# Reshaping a minibinder for a YCII-related domain protein

The target was a YCII-related domain-containing protein from Pseudomonadota bacteria. The site was a mostly helical stretch of its surface, with a charged patch next to a more hydrophobic one.

Target sequence: MLFAITLSYTRPIEQVKAHLDAHKDWLVQFIKAGRILVAGPLQQQGGGFILAQGEGVSDIERMLAEDPFVVYQLVTFDIRCCEPAIRSSSFPEQWAPEARAV

The starting design, an 83-residue helical minibinder: SRRERRRLRREIREIFREGERLHREARRDPDSPGLAERVLSHIRRAYDVLGAAEKAGESAETQRRLRSAAREALRLLQRLAAR

A model of the two together, with the target as the first chain:
């Protein structure tokens, strides 16, 4: 399953910046582990977006519990689960194996 | 198997016992050496055991208690980190 994760900053940007390098290390760790496909800052709001995969919400919660932004209470997060039904033929099949390619 | 279920149920009980020990330790001394690392390790194990309980078909009540324990442990980690 795919998970759309939105992080929303709840602290001043200076406090967020103090943990940014550790947060990026956390992102890289889970990207290399095949758990995060893509991540980036939200436009025009303080926060970030993460596209991830797992077998259930508990997999995502486990991953987020290790994020320094979550540990230091710099963000709130929202998790939306998607069972992919349709994908671009250029989208990696392993991330949506049961989706119809078009 | 019956062996795997007995092991899982033992692990579930240990998650609850360990969580209680960590919360007591934190109330007594939040600066206890290595406490935050042990709480994080506990969170990891709690979510792993929750995943196994889901796959094994443990009761909805057991699954709710495990998720609650993991979330309470995360709140504890957050309090320790805020110091």
């Amino acid at each position: 399953m795919l998970f759309a994760i939105t992080l929303s900053y709840t602290r001043p940007i200076e406090q967020v910046k103090a943990h940014l390098d550790a947060h990026k290390d956390w992102l890289v760790q889970f990207i290399k582990a095949g758990r995060i496909l893509v991540a980036g800052p939200l436009q025009q709001q303080g926060g970030g977006f993460i596209l991830a995969q797992g077998e259930g919400v508990s997999d995502i919660e486990r991953m987020l519990a290790e994020d320094p932004f979550v540990v230091y209470q710099l963000v709130t997060f929202d998790i939306r689960c998607c069972e992919p039904a349709i994908r671009s033929s250029s989208f990696p099949e392993q991330w949506a194996p049961e989706a119809r390619a078009v | 198997s019956r062996r795997e279920r007995r092991r899982l149920r033992r692990e579930i009980r240990e998650i609850f016992r360990e969580g209680e020990r960590l919360h007591r330790e934190a109330r007594r001394d939040p600066d206890s050496p290595g406490l935050a690392e042990r709480v994080l390790s506990h969170i990891r194990r709690a979510y792993d055991v929750l995943g196994a309980a889901e796959k094994a078909g443990e009761s909805a009540e057991t699954q709710r208690r495990l998720r609650s324990a993991a979330r309470e442990a995360l709140r504890l980690l957050q309090r320790l980190a805020a110091r």

All the structures and binding effects described here were predicted by computation, and none was measured.

In the starting model, binder helices 2 and 3 formed the interface. Salt bridges joined binder R44 to target E66, binder D48 to target R62, binder K55 to target E55, and binder R67 and R71 to target E61. Binder Y47 lay across target S58, E61 and R62, with binder L50 also against S58. Further along, binder L74, L77, Q78 and A81 covered target A65 and the stretch from V70 to Q73.

Each step changed the best design so far, and positions in the headings belong to the binder.

## Step 1: S to A at position 41, H to Q at position 42

The binder bearing A41 and Q42 was predicted to stick to the target better than the starting design. Neither helix 2 position made lasting contact with the target before or after, so the contacts did not explain the gain. Alanine favors helices and may have steadied this one. Both changes were carried forward.

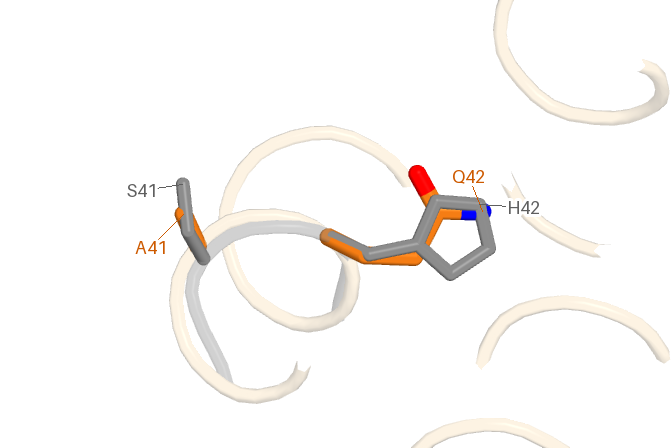
S to A at position 41 and H to Q at position 42, with old side chains gray and new ones orange; target residues, blue in close-ups, are too distant to appear here. Dashes in these pictures mark polar contacts in a single prediction; the text follows the consensus of the predictions, so the two can differ.

## Step 2: I to W at position 43, R to E at position 44

Predicted engagement of the target by the W43 and E44 variant fell sharply below that of the best design so far. Binder I43 had grazed target A65, while R44 had rested against target R62 and formed a salt bridge with E66. The variant could not be placed reliably. Glutamate may have repelled E66, or the bulky tryptophan may have crowded the interface.

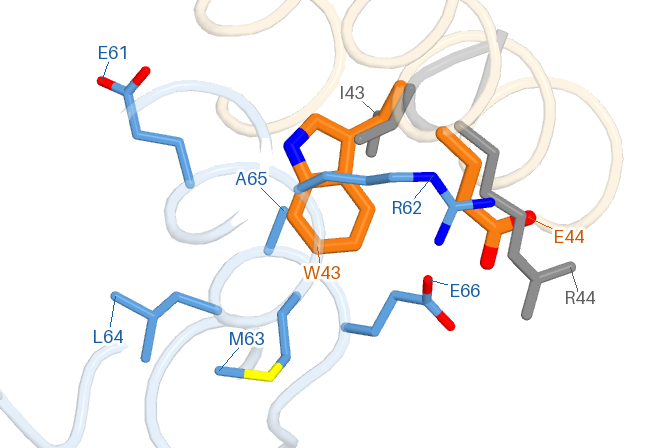
I to W at position 43 and R to E at position 44, overlaid on the earlier pose beside target residues E61 to E66.

## Step 3: Y to N at position 47, E to Y at position 54

With N47 and Y54, the binder was expected to bind far worse, and no convincing arrangement of the complex emerged. Asparagine is probably too small to span target S58, E61 and R62 as the tyrosine ring had. The other change removed the glutamate that had hydrogen-bonded to S58, so either could have contributed.

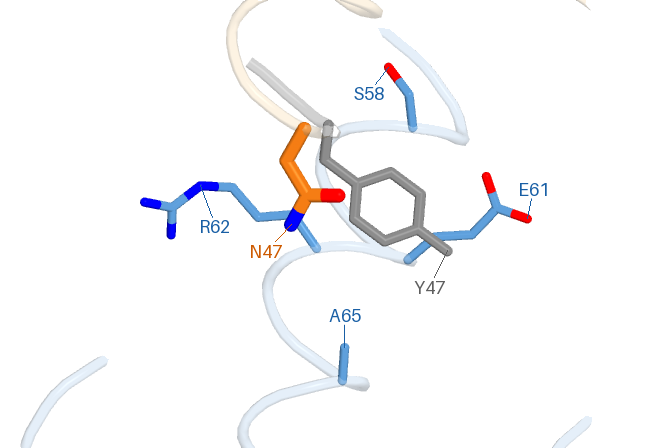
Y to N at position 47, overlaid on the earlier pose with target S58, E61, R62 and A65.

## Step 4: E to Q at position 11, D to R at position 48

The binder carrying Q11 and R48 stuck less well in the model than the best design so far. Position 11, on helix 1, had no stable contact with the target in either form. At position 48, a salt bridge to target R62 gave way to neighboring positive charges, the likelier source of the loss. Binder R44 also drew away from R62.

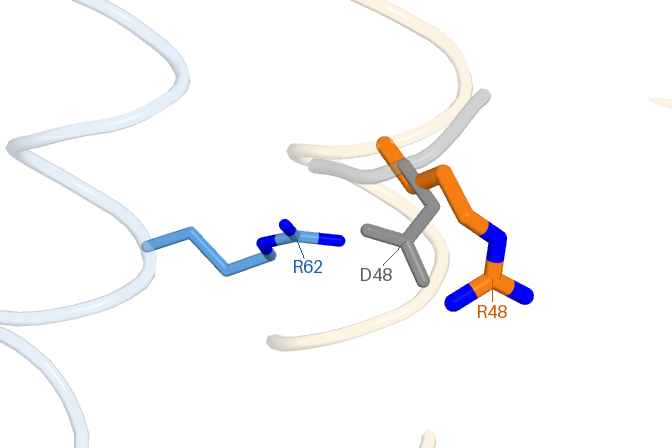
D to R at position 48, beside target R62.

## Step 5: I to M at position 43, D to Y at position 48

Computed engagement dropped steeply for the M43 and Y48 variant, whose position on the target was uncertain. Neutral tyrosine could not reproduce the aspartate's salt bridge to target R62, and methionine lengthened a side chain that had only brushed target A65. Lost charge pairing and added bulk were both plausible causes.

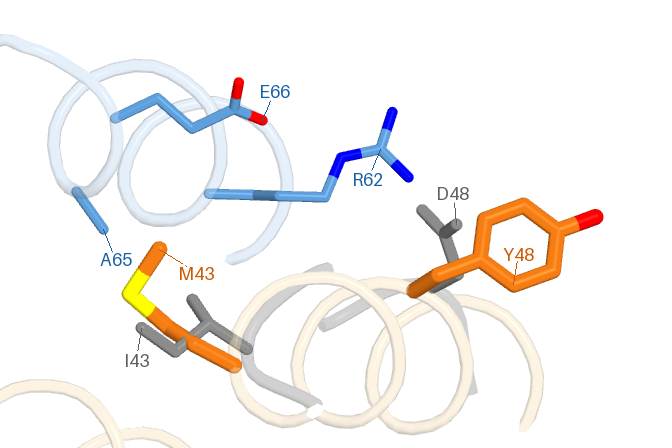
I to M at position 43 and D to Y at position 48, with target R62, A65 and E66.

## Step 6: L to P at position 50, G to A at position 51

Once P50 and A51 were introduced, the binder was predicted to bind worse. Binder L50 had leaned on target S58, and G51 had skimmed it. Neither replacement kept a consistent contact, and the binder sat differently on the target. Proline lacks the backbone hydrogen-bond donor that a helix uses, so it may have distorted helix 2.

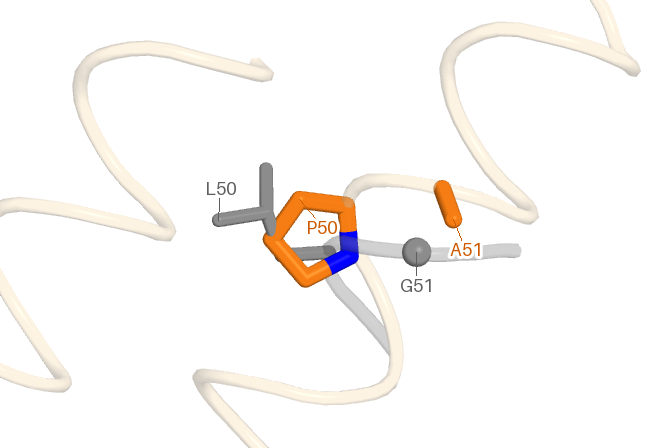
L to P at position 50 and G to A at position 51, with the old binder overlaid on the new pose and no target residue near enough to show.

## Step 7: D to R at position 48, R to E at position 71

The binder bearing R48 and E71 was modelled as holding the target less well. Both changes reversed a charge and removed a salt bridge. Binder R48 made only glancing contact with target R62, while binder E71 sat near the equally negative target E61. The binder's net charge was unchanged, which suggested that the placement of the charges mattered.

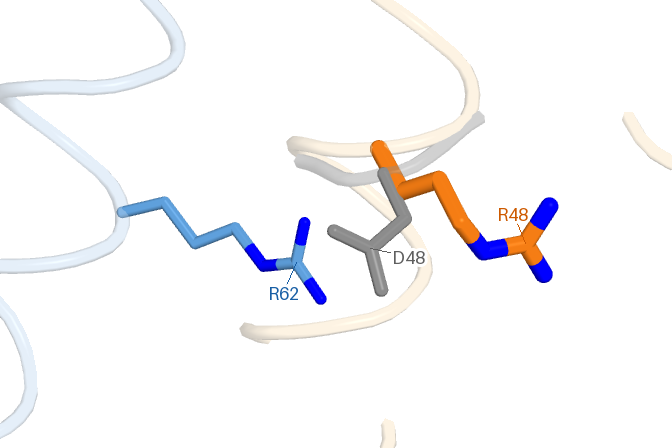
D to R at position 48, shown with target R62.

## Step 8: D to E at position 48, A to L at position 81

Predicted engagement by the E48 and L81 variant waned greatly. Glutamate kept the negative charge but only grazed target R62, without the salt bridge. Leucine lay against target Y72, as alanine had. Elsewhere, binder R44 lost touch with target R62, and binder L74 with target A65. The larger leucine may have shifted the fit, though it was not tested alone.

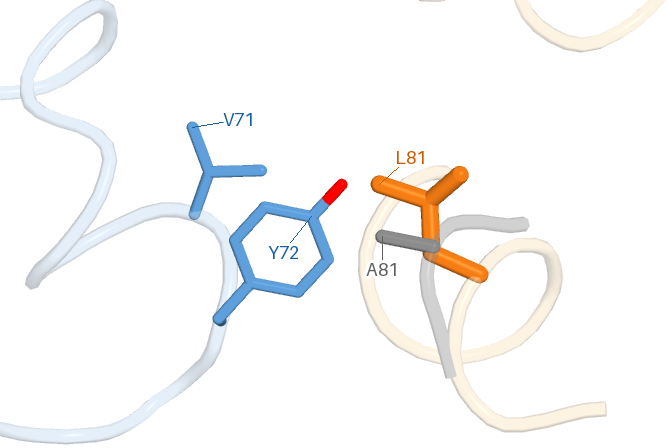
A to L at position 81, with target V71 and Y72.

## Step 9: E to A at position 54, R to M at position 71

With A54 and M71 in place, the binder was expected to bind worse. The hydrogen bond from binder E54 to target S58 disappeared, as did the salt bridge from binder R71 to target E61. Neither nonpolar replacement found a lasting contact, suggesting that this part of the site was better served by polar partners.

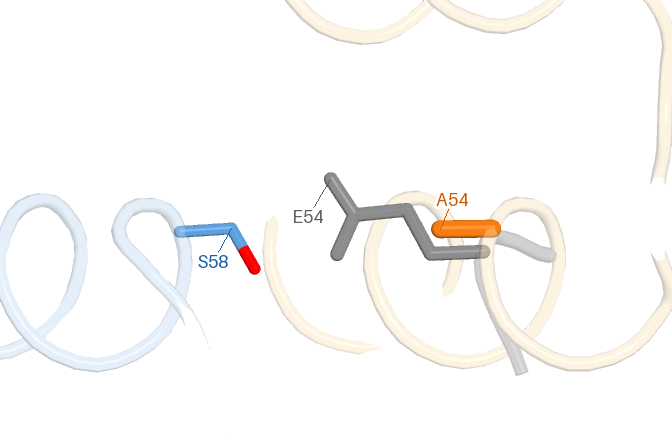
E to A at position 54, beside target S58.

## Step 10: R to Y at position 44

The binder bearing Y44 was predicted to stick far worse, and it had no dependable placement on the target. Arginine had lain along target R62 and E66 while pairing with the charge of E66. This single change suggested that a rigid, neutral ring was a poor substitute for a flexible, positive side chain.

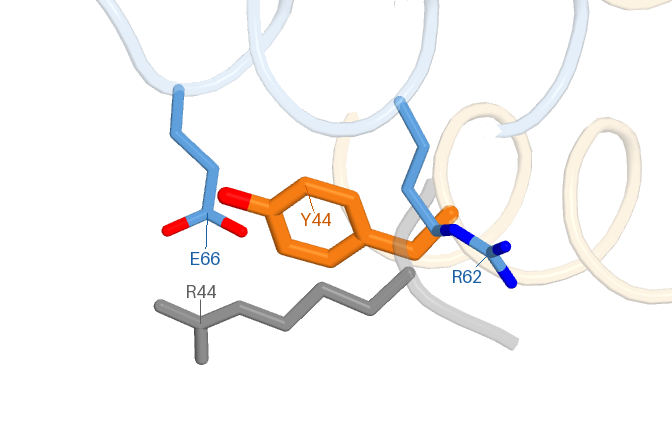
R to Y at position 44, with target R62 and E66.

## Step 11: L to M at position 40

Computed engagement of the target by the M40 variant intensified. Leucine had scarcely reached target E66, whereas methionine settled against it. Its longer, unbranched side chain probably bridged the gap more easily, and even a charged residue like glutamate offers carbon atoms to pack against. M40 joined the best design so far.

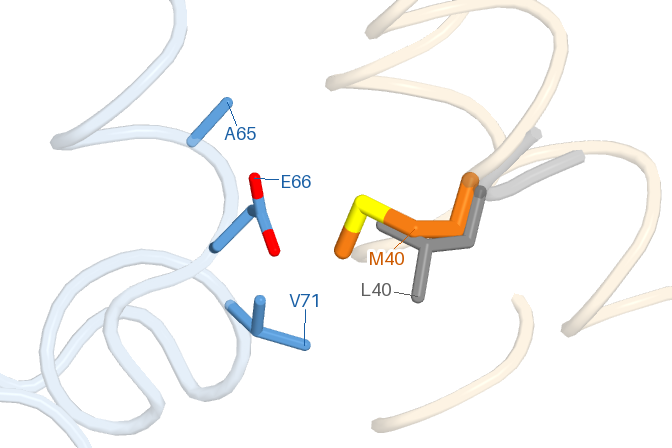
L to M at position 40, with target A65, E66 and V71.

## Step 12: Y to K at position 47, A to M at position 81

Given K47 and M81, the binder was expected to bind far worse than the M40 design, and the model settled on no reliable complex. Lysine lacks the broad ring that had covered target S58, E61 and R62, and it might have been repelled by R62. Methionine also added bulk where alanine had already met target Y72.

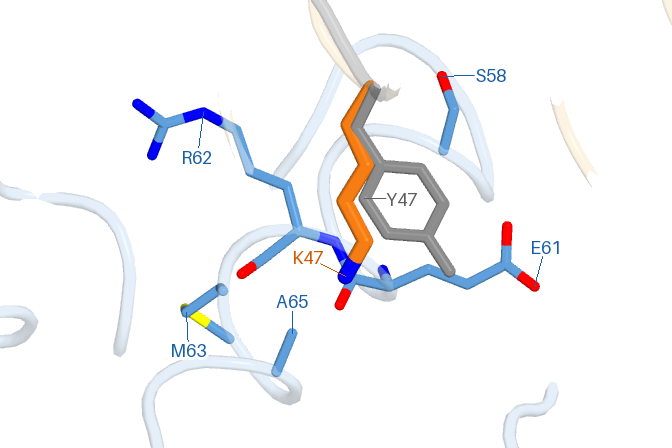
Y to K at position 47, overlaid on the earlier pose with target S58, E61, R62, M63 and A65.

## Step 13: R to K at position 44, D to E at position 48

The binder bearing K44 and E48 was predicted to stick better than the best design so far. Lysine kept the packing against target R62 and E66 and the salt bridge to E66, but no longer held a positive charge close to R62. Binder E48 touched R62 only lightly, losing the salt bridge, and binder L74 lost contact with target A65.

Relief of repulsion may have outweighed those losses. E48 had also appeared in the much poorer variant of step 8, so its own contribution was unclear. Both changes were carried forward.

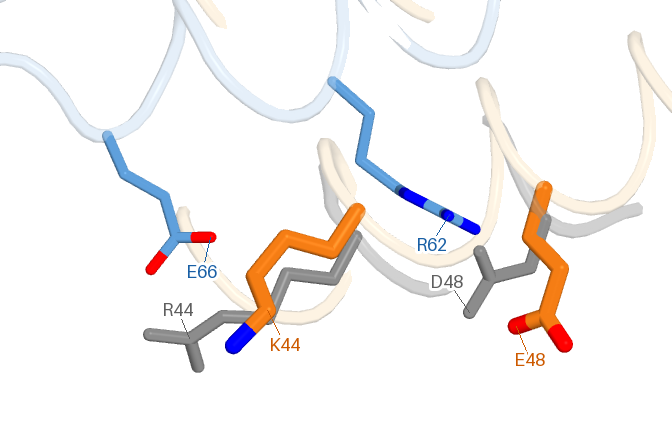
R to K at position 44 and D to E at position 48, with target R62 and E66.

## Step 14: K to R at position 44, Y to F at position 47

Modelled engagement by the R44 and F47 variant waned relative to the step 13 design. Arginine kept the salt bridge to target E66 but did not rest against target R62 as lysine had. Phenylalanine covered the same residues as tyrosine. The reduced packing or the missing hydroxyl group could have been responsible.

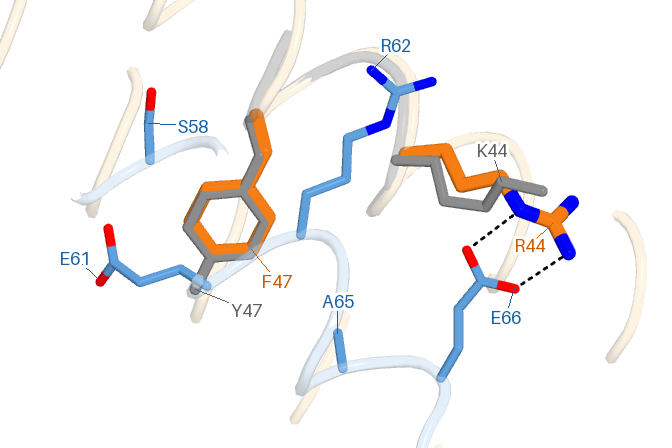
K to R at position 44 and Y to F at position 47, with target S58, E61, R62, A65 and E66.

## Step 15: M to F at position 40, K to R at position 44

With F40 and R44, the binder was predicted to bind far worse. Phenylalanine still lay against target E66, but arginine only skimmed target R62 and E66, and the salt bridge was gone. Since arginine had formed that bridge in other designs, the stiff ring one helical turn away may have displaced it.

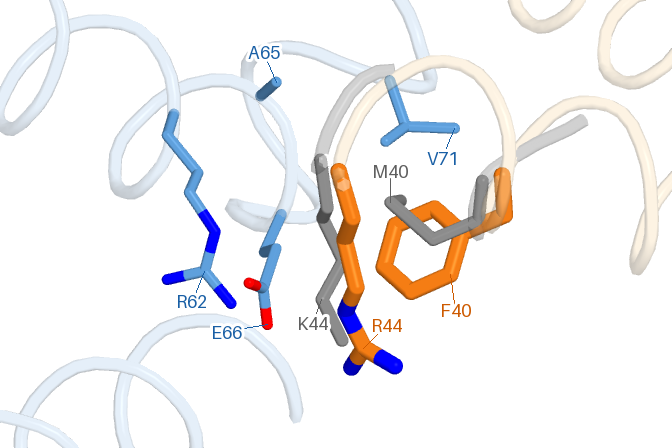
M to F at position 40 and K to R at position 44, with target R62, A65, E66 and V71.

## Step 16: R to F at position 67

The binder carrying F67 stuck far less well in the prediction and could not be positioned with confidence. Binder R67 had formed a salt bridge with target E61, which phenylalanine cannot do. Binder R71, the other partner of E61, was apparently not enough to compensate.

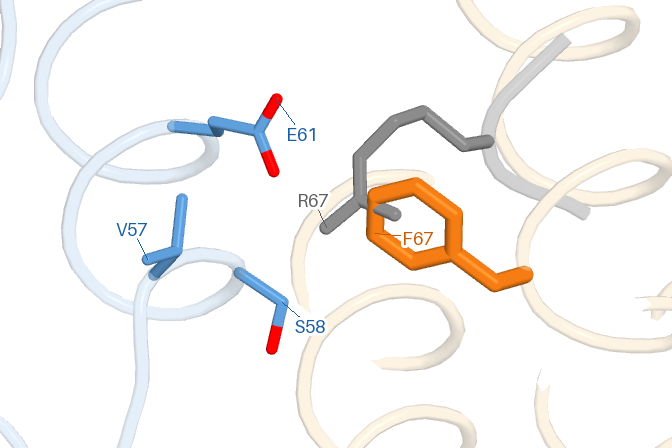
R to F at position 67, overlaid on the earlier pose with target V57, S58 and E61.

## Step 17: L to E at position 77

Predicted engagement by the E77 variant declined sharply, leaving no trustworthy model of the complex. Binder L77 had made a hydrophobic contact with target V71. A glutamate there would probably have had to shed water without gaining a partner for its charge.

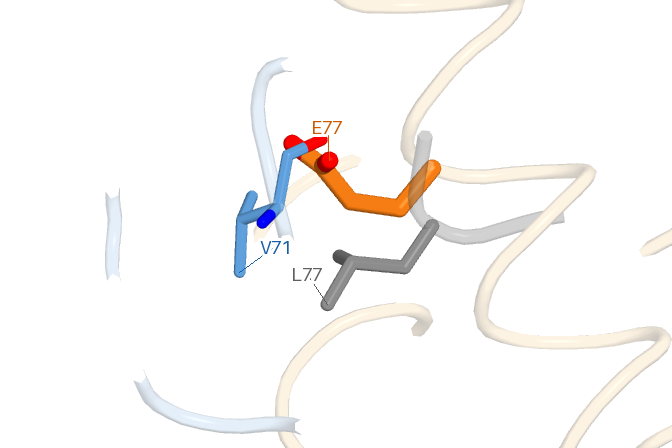
L to E at position 77, beside target V71.

## Step 18: Q to T at position 78

With T78, the binder was expected to bind far worse, and its placement became uncertain. Glutamine had hydrogen-bonded to the backbone of target V70 while nestling against V71 and Q73. Threonine is also polar, but it is shorter, branched and less comfortable in a helix, and it probably could not reach that backbone.

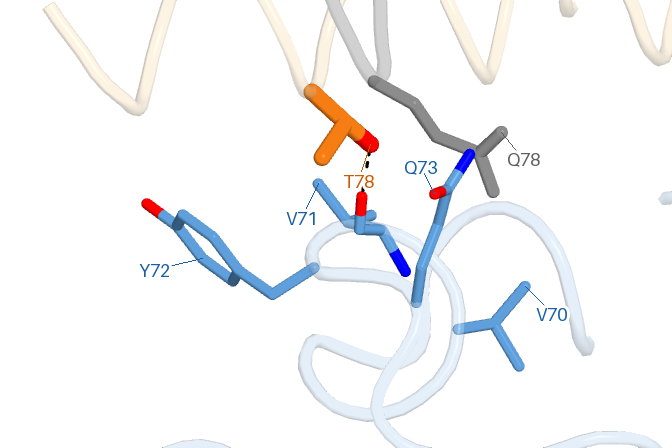
Q to T at position 78, with target V70, V71, Y72 and Q73.

## Step 19: M to L at position 40, L to G at position 74

The binder bearing L40 and G74 was predicted to stick far worse, with no clear bound arrangement. Leucine undid the gain made against target E66 in step 11. Glycine removed the side chain that had covered target V70 and may have loosened helix 3. Earlier designs had tolerated L40, making glycine the likelier main cause.

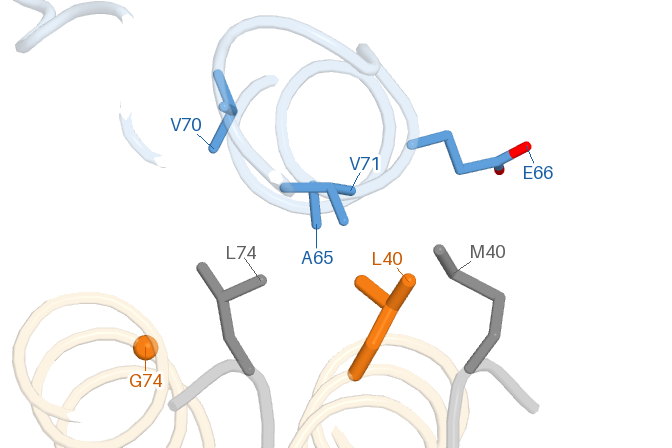
M to L at position 40 and L to G at position 74, with target A65, E66, V70 and V71.

## The final design

The best design overall came from step 13, and its sequence was: SRRERRRLRREIREIFREGERLHREARRDPDSPGLAERVMAQIKRAYEVLGAAEKAGESAETQRRLRSAAREALRLLQRLAAR

It carried M40, A41, Q42, K44 and E48, all on helix 2. It was predicted to bind far better than the starting design, with a confidently modelled interface.

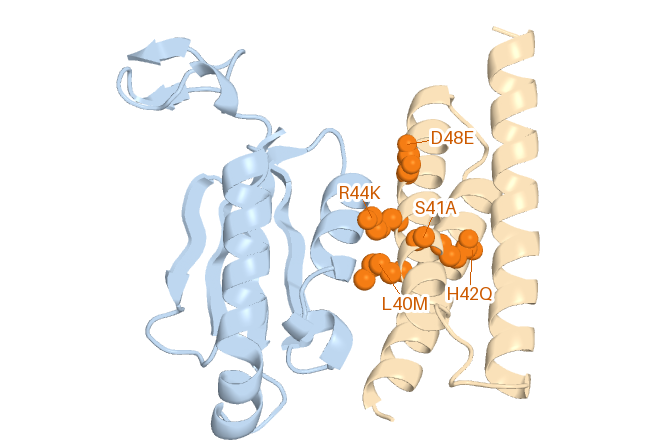
The final complex, with the target pale blue, the binder pale orange and side chains that differ from the start as orange spheres.

## What this target wants from a binder

On the charged patch, the predictions favored flexible side chains with well-placed charges. That meant methionine at binder position 40 and lysine at 44 against target E66, and arginines at 67 and 71 facing target E61. The best designs kept an acidic residue at position 48 near target R62, although a salt bridge there was dispensable. They also kept binder Y47 spread across target S58, E61 and R62, binder L50 and E54 against S58, and the untested binder K55 paired with target E55.

On the more hydrophobic patch, the predictions favored leucines at binder positions 74 and 77 against target V70 and V71, glutamine at 78 reaching the target backbone, and a small alanine at 81 beside target Y72.

The clearest things to avoid, each predicted to be very costly alone, were an aromatic ring at binder position 44 or 67, a negative charge at 77 and the shorter threonine at 78. Paired changes argued less directly against reversed interface charges, losing the ring at 47, proline at 50, glycine at 74, phenylalanine at 40, and longer or bulkier residues at 43 and 81.